The binder, a nanobody, covered a patch of helices, strands and loops on a DUF2218 domain-containing protein from Alphaproteobacteria. All structures and changes in binding described here were predicted, and none was measured.

Target: MSTIAAKVATPNGGKYVRQVCKHWSHKFEVEVEGDTGKVHFPSAVTTMAGDEEGIAIEITGEDKATLERLTEVVANHIDRFAFREGSLNYEWSWQ

Starting nanobody: EVQLVESGGGLVQAGGSLRLSCVASGIGIDLSILAWYRQPPGNERDWVATIVLNMTAYADSVKGRFTVSRDNAKNTLYLQMNSLEPEDTATYYCWDDFYEIWGQGTLVTVSS

A model of the two together, with the target as the first chain:
Amino acid sequence: MSTIAAKVATPNGGKYVRQVCKHWSHKFEVEVEGDTGKVHFPSAVTTMAGDEEGIAIEITGEDKATLERLTEVVANHIDRFAFREGSLNYEWSWQ
Amino acid sequence: EVQLVESGGGLVQAGGSLRLSCVASGIGIDLSILAWYRQPPGNERDWVATIVLNMTAYADSVKGRFTVSRDNAKNTLYLQMNSLEPEDTATYYCWDDFYEIWGQGTLVTVSS
Repeated sequence: MSTIAAKVATPNGGKYVRQVCKHWSHKFEVEVEGDTGKVHFPSAVTTMAGDEEGIAIEITGEDKATLERLTEVVANHIDRFAFREGSLNYEWSWQ
Repeated sequence: EVQLVESGGGLVQAGGSLRLSCVASGIGIDLSILAWYRQPPGNERDWVATIVLNMTAYADSVKGRFTVSRDNAKNTLYLQMNSLEPEDTATYYCWDDFYEIWGQGTLVTVSS
């Protein structure tokens, strides 16, 4: 199991986490508590925690190459909801 | 314009096989979350399979018989259906998560 993580600065972190989790709740198993969400992809789990400082994102799975690609999928979906801010800055790092 | 177009449906006898295709245009599919759904006559759409990158998941009713795959160079999603049974009769739809769009559907009829 490997984990790749990012922190994204935005004053709207909680809002974006709720929007993304709601979007995926009809498609995947999603667990939500407050402004924290856990999304179960077929072989990876993404945890997102939002607040007024930003979003803490963690993606856990067995295949590092898949996780690197999944960071792009997750970022693209968050960016969809963050359209008013322009681009968000994702600095991914292995844990 | 983003479009999904299914093809490959038809009439097949029980125990047979079909491969469905879904060609995407206006969007590259390599980072897409893509799914197959099916709507049996007179029923609601049911989830069949999902593919995210190289990760796949299947409904219990099709596990071991159906395989979802993609060819990113052809911008095409596939559903290989083997060991078909009459209860697999349905209109099959492909679906894209990001744009939340459906294809027009392709009819599969499995006769006994």

Numbering runs sequentially along each chain, without an antibody scheme. The target's helices presented His23, Trp24 and Lys27, along with Thr66, Arg69, Leu70, Glu72, Val73, Asn76, His77 and Arg80. Phe28 and the stretch from Phe41 to Ala44 completed the patch. Each variant was made from, and compared with, the best design so far, called the working design. All mutations were in the nanobody.

## Variant 1

Ile33→Thr, Phe98→Trp and Glu100→Leu brought a large predicted loss, with no reliable placement on the target. Ile33 had packed against target Trp24, Phe28 and Val73, and Phe98 against target Asn76, His77 and Arg80. Glu100 had formed salt bridges with target Lys27 and Arg80, which leucine cannot make.

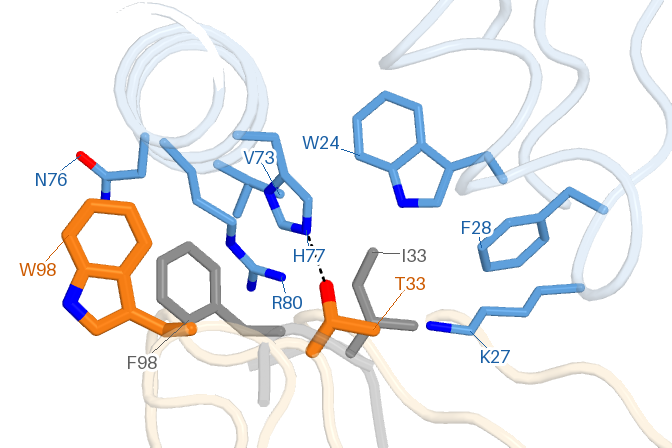
Ile33→Thr and Phe98→Trp near target Trp24, Phe28 and Arg80, with old side chains gray, new ones orange and target residues blue. Here and below, any dashes link polar atoms that lie close in one sampled model; a bond that most other predictions lack is treated as absent in the text.

## Variant 2

With Leu31→Met and Asp97→Asn, predicted binding was greatly reduced. Met31 kept leucine's contacts and added target Arg69. Asn97 still hydrogen-bonded to target His23, Trp24 and His77, but lost the salt bridge to Lys27. The missing charge was the likelier cause.

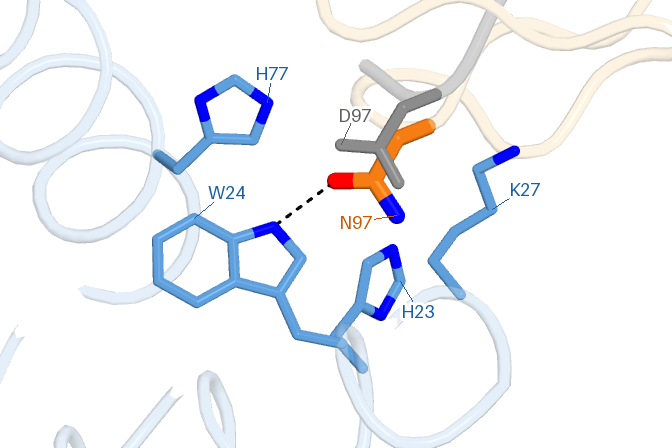
Asp97→Asn among target His23, Trp24, Lys27 and His77.

## Variant 3

The predicted effect of Leu31→Ile, Phe98→Arg and Glu100→Asp was strongly negative. Ile31 lost target Val73, while Arg98 stopped packing on target His77 and Arg80. Asp100 lost both salt bridges and only grazed target Arg80, suggesting that the acid needed glutamate's reach.

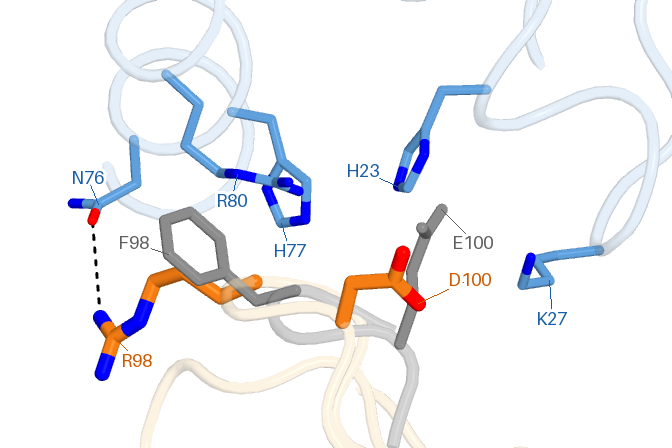
Phe98→Arg and Glu100→Asp with target His23, Lys27, His77 and Arg80.

## Variant 4

Ile33→Lys, Val52→Ile and Phe98→Leu made the nanobody far less likely to bind, by the model. No dependable complex emerged. Burying lysine's charge among target Trp24, Phe28 and Val73 would plausibly be costly, so the result said little about the other two mutations.

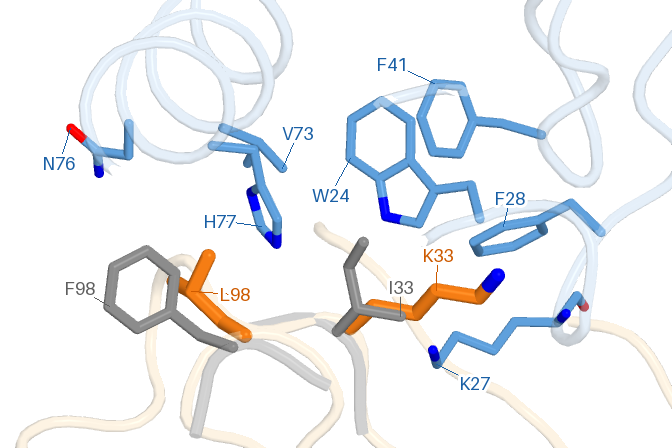
Phe98→Leu and Ile33→Lys laid onto the earlier design's pose, near target Trp24, Phe28 and His77.

## Variant 5

Asp30→Glu and Val52→Ile gave a predicted gain. Glu30 kept the salt bridge to target Arg69 and traded a backbone hydrogen bond for packing there. Ile52 lay against target Phe41 and Pro42, whereas valine had touched Phe28, and its extra carbon may have filled this hydrophobic area better. Both mutations entered the working design.

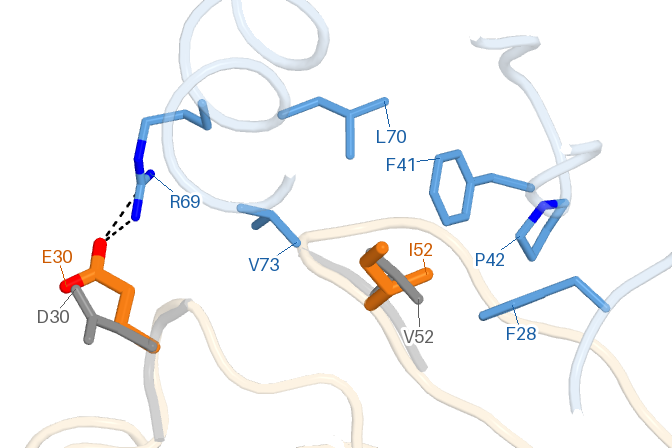
Val52→Ile and Asp30→Glu with target Phe28, Phe41, Pro42 and Arg69.

## Variant 6

Predicted binding was improved by Leu53→Ala, Trp95→Tyr and Phe98→Lys. Ala53 kept target Arg69 but gave up Leu70 and Val73, which the binder's Ile52 now reached, perhaps using the vacated space. Tyr95 packed on target Lys27 as tryptophan had. Lys98 preserved phenylalanine's contacts and added hydrogen bonds to target Asn76. All three were carried forward, their separate contributions unknown.

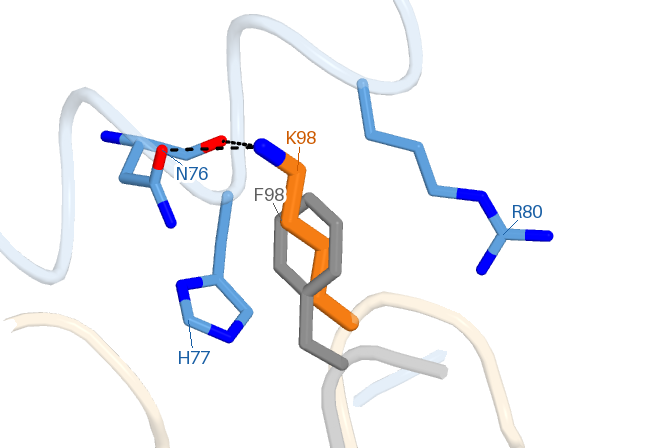
Phe98→Lys beside target Asn76, His77 and Arg80.

## Variant 7

For Ile33→His and Asp97→Leu, the predicted loss was large, and the binding position became uncertain. Histidine brought polarity to the hydrophobic site at target Trp24 and Phe28. Leucine could replace neither aspartate's hydrogen bonds to target His23 and Trp24 nor its salt bridge to Lys27. Either change might have sufficed.

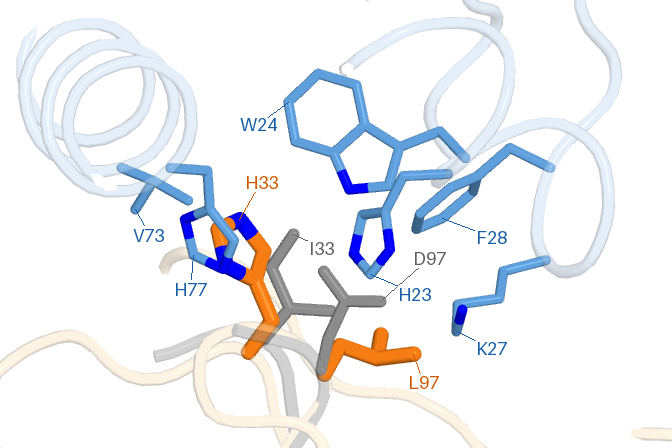
Ile33→His and Asp97→Leu laid onto the earlier design's pose, near target His23, Trp24, Lys27 and Phe28.

## Variant 8

Met55→Phe, Asp97→Tyr and Lys98→Trp sharply reduced predicted binding. The model could not settle on a complex. Flexible Met55 had fitted among target Phe41, Pro42, Ser43, Thr66 and Leu70. The three rigid rings may have crowded the interface, and Tyr97 also removed the charge facing target Lys27.

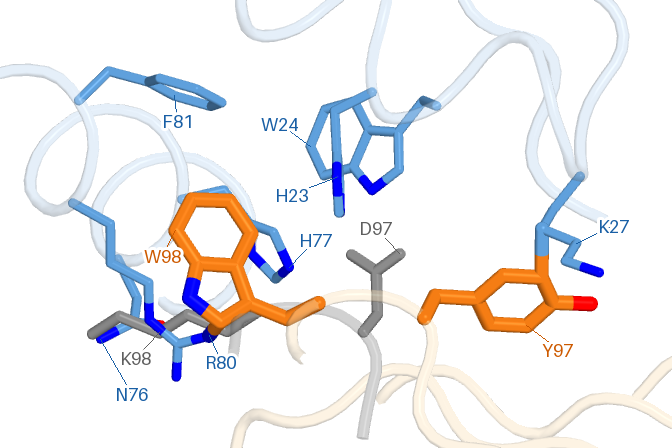
Lys98→Trp and Asp97→Tyr with target His23, Lys27, His77 and Arg80.

## Variant 9

Asn54→Gly, Thr56→Ile and Lys98→Leu had a positive predicted effect. Gly54 gave up packing on target Thr66, and Ile56, like threonine, only brushed target Pro42. Leu98 lost the hydrogen bonds to target Asn76 but kept the packing, without placing a positive charge beside Arg80.

Elsewhere, binder Leu31 and Ala53 gained backbone hydrogen bonds to target Asn76 and Arg69 respectively, and binder Met55 reached target Ala44. Glycine's flexibility may have helped CDR2 settle. All three mutations joined the working design.

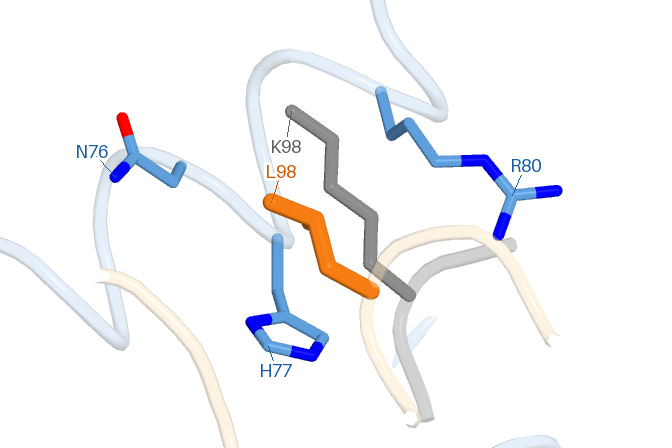
Lys98→Leu beside target Asn76, His77 and Arg80.

## Variant 10

Ser32→Arg with Tyr95→Asn produced a predicted loss. Ser32 had been only marginally involved, and arginine found no stable partner. Asn95 scarcely met target Lys27, suggesting that a ring served better against the lysine's carbon chain. Binder Leu31 also lost its backbone bond to target Asn76.

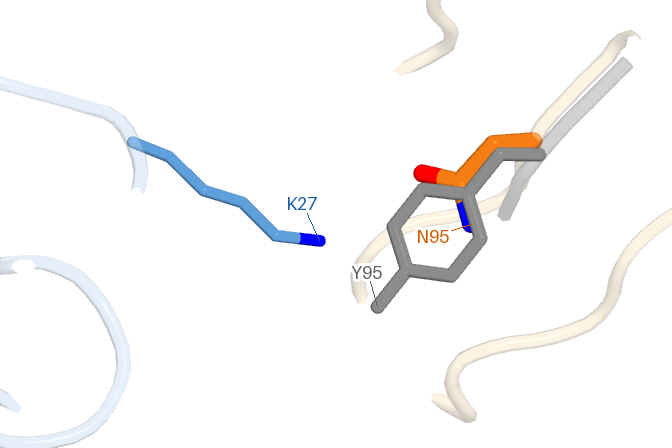
Tyr95→Asn next to target Lys27.

## Variant 11

After Leu31→Phe, Ile52→Val and Leu98→Gly, the nanobody was less likely to bind, by the model. Phe31 gained target Arg69 but lost the bond to Asn76. Val52 regained target Phe28 while releasing Leu70 and Val73. Gly98 made only backbone hydrogen bonds, to target His77 and Arg80. Thinner packing was a plausible cause.

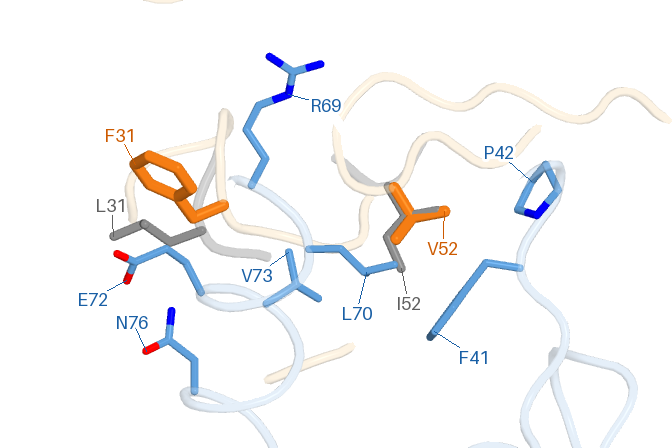
Ile52→Val and Leu31→Phe with target Arg69, Leu70, Val73 and Asn76.

## Variant 12

The predicted effect of Met55→Glu and Tyr95→Phe was strongly negative. Phe95 still rested on target Lys27. Glu55 hydrogen-bonded to target Ser43 and Thr66, but abandoned Phe41, Pro42, Ala44 and Leu70 and came near the like-charged Asp63. The new bonds apparently could not offset the lost packing and the repulsion.

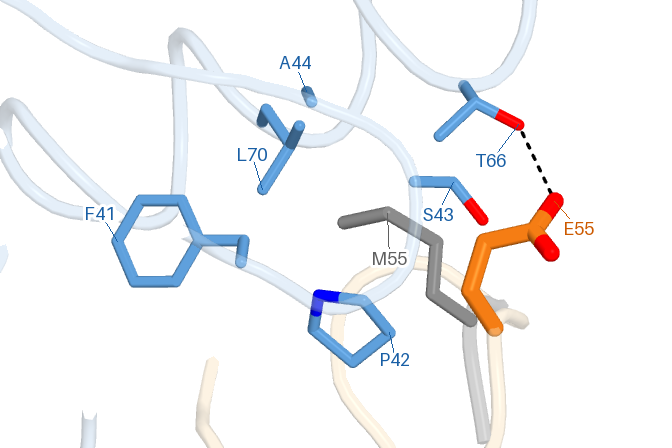
Met55→Glu among target Phe41, Pro42, Ser43, Ala44, Thr66 and Leu70.

## Variant 13

Predicted binding fell steeply with Ile33→Phe, Gly54→Pro and Met55→Gln. No trustworthy complex was left to inspect. Phenylalanine may have been too bulky beside target Trp24 and Phe28, proline too restrictive for the loop, or glutamine too polar for methionine's site.

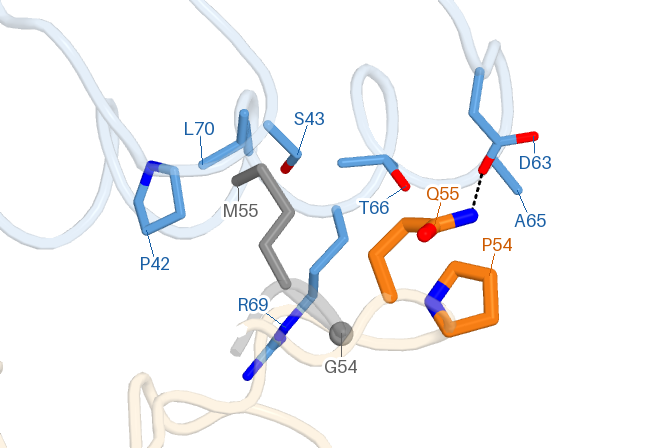
Met55→Gln and Gly54→Pro near target Pro42, Ser43, Thr66 and Arg69.

## Variant 14

Leu31→Ile, Asp97→Ala and Tyr99→Arg led to a large predicted loss, without a credible binding position. Leu31 had packed on target Glu72. Alanine removed aspartate's hydrogen-bonding, charged side chain, and arginine put a positive charge where Tyr99 had leaned on target Arg80, possibly adding repulsion.

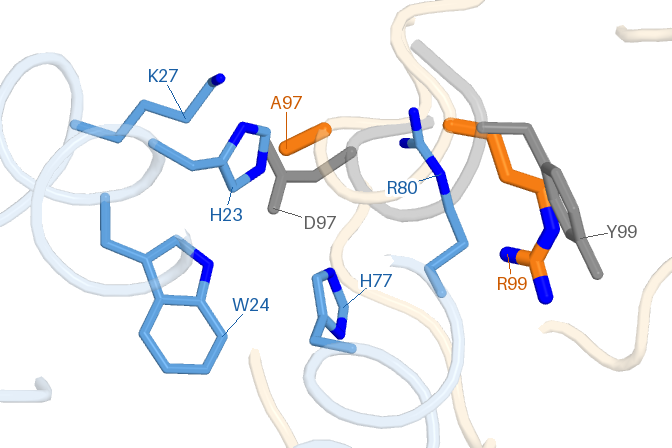
Asp97→Ala and Tyr99→Arg laid onto the earlier design's pose, near target His23, Lys27 and Arg80.

## Variant 15

With Ser32→Ala, Ile56→Leu and Leu98→Ser, binding became much less likely, by the model. Positions 32 and 56 hardly engaged the target before or after. Ser98 hydrogen-bonded to target His77 but lost leucine's packing, and binder Leu31 lost its bond to target Asn76. The contacts did not explain why this loss exceeded that of the Gly98 variant.

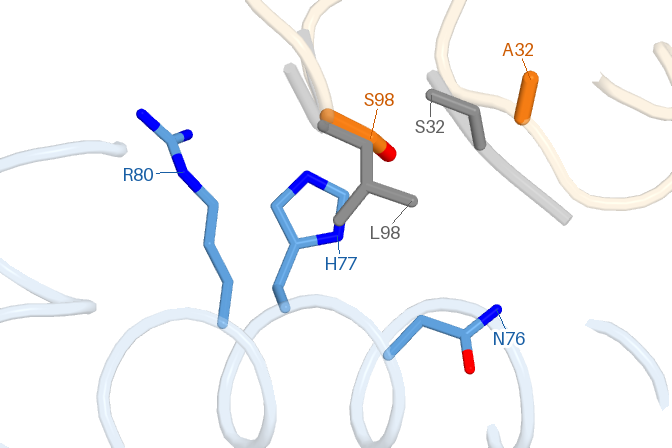
Leu98→Ser and Ser32→Ala with target Asn76, His77 and Arg80.

## Variant 16

A large predicted loss followed Ala53→Glu and Asp97→Gln. The nanobody could not be placed with confidence. Glu53 might have paired with target Arg69, but it also brought charge near hydrophobic Leu70. Gln97 was longer than aspartate and, being neutral, could not form the salt bridge to target Lys27.

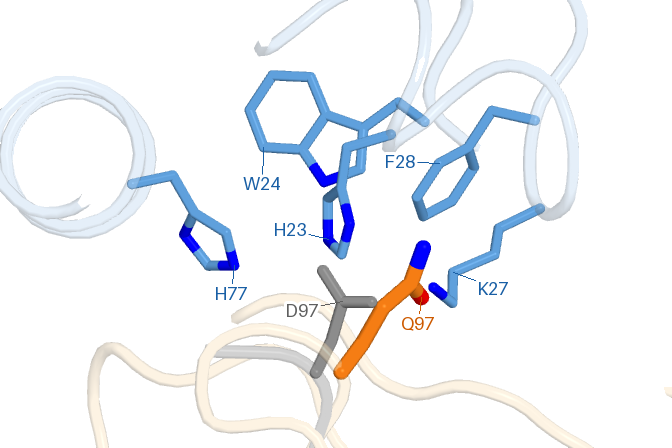
Asp97→Gln laid onto the earlier design's pose, among target His23, Trp24, Lys27 and His77.

## Variant 17

Tyr95→Thr and Leu98→Phe greatly reduced predicted binding. Thr95 no longer held target Lys27. Phe98 packed on target His77 and Arg80 but lost Asn76 and the backbone bond to Arg80. Nearby, binder Asp97 lost its bond to target Trp24. Since Phe98 had been accommodated in the starting design, losing the ring at 95 may have helped unsettle CDR3.

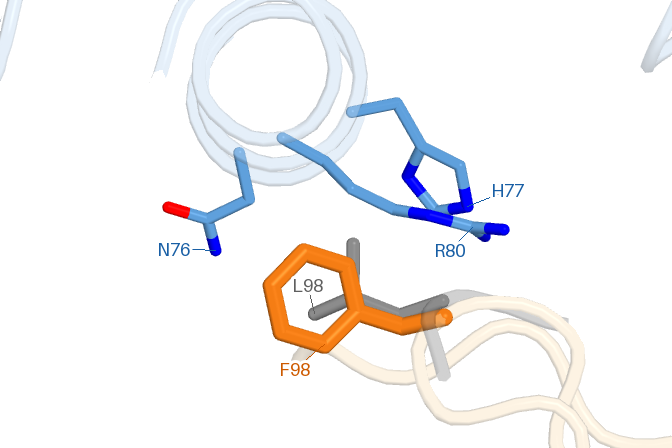
Leu98→Phe beside target Asn76, His77 and Arg80.

## The resulting design

Variant 9 was the best overall, with a confidently modelled interface and a large predicted gain over the start. It carried Asp30→Glu, Val52→Ile, Leu53→Ala, Asn54→Gly, Thr56→Ile, Trp95→Tyr and Phe98→Leu.

Final nanobody: EVQLVESGGGLVQAGGSLRLSCVASGIGIELSILAWYRQPPGNERDWVATIIAGMIAYADSVKGRFTVSRDNAKNTLYLQMNSLEPEDTATYYCYDDLYEIWGQGTLVTVSS

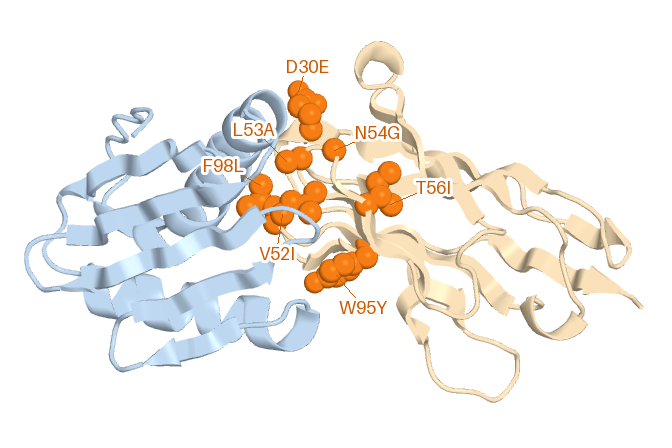
The whole final complex, with the target pale blue, the binder pale orange and side chains that differ from the start as orange spheres.

The predictions favored a hydrophobic center, with binder Ile33 against target Trp24, Phe28 and Val73, and binder Ile52 and Met55 against target Phe41, Pro42 and Leu70. Small residues at binder positions 53 and 54 suited this arrangement, as did Leu31 beside target Glu72 and Asn76.

In CDR3, they favored Asp97, hydrogen-bonded to target His23, Trp24 and His77 and paired with Lys27, and Glu100, long enough to reach target Arg80. An aromatic ring at binder position 95 covered target Lys27, and leucine at 98 packed along target Asn76, His77 and Arg80.

Because mutations always came in groups, these preferences remain inferences. The predictions argued against removing the charge at binder position 97, placing polar or aromatic residues at 33 or 55, shortening the acid at 100, and shrinking 95 or 98 until their packing disappeared.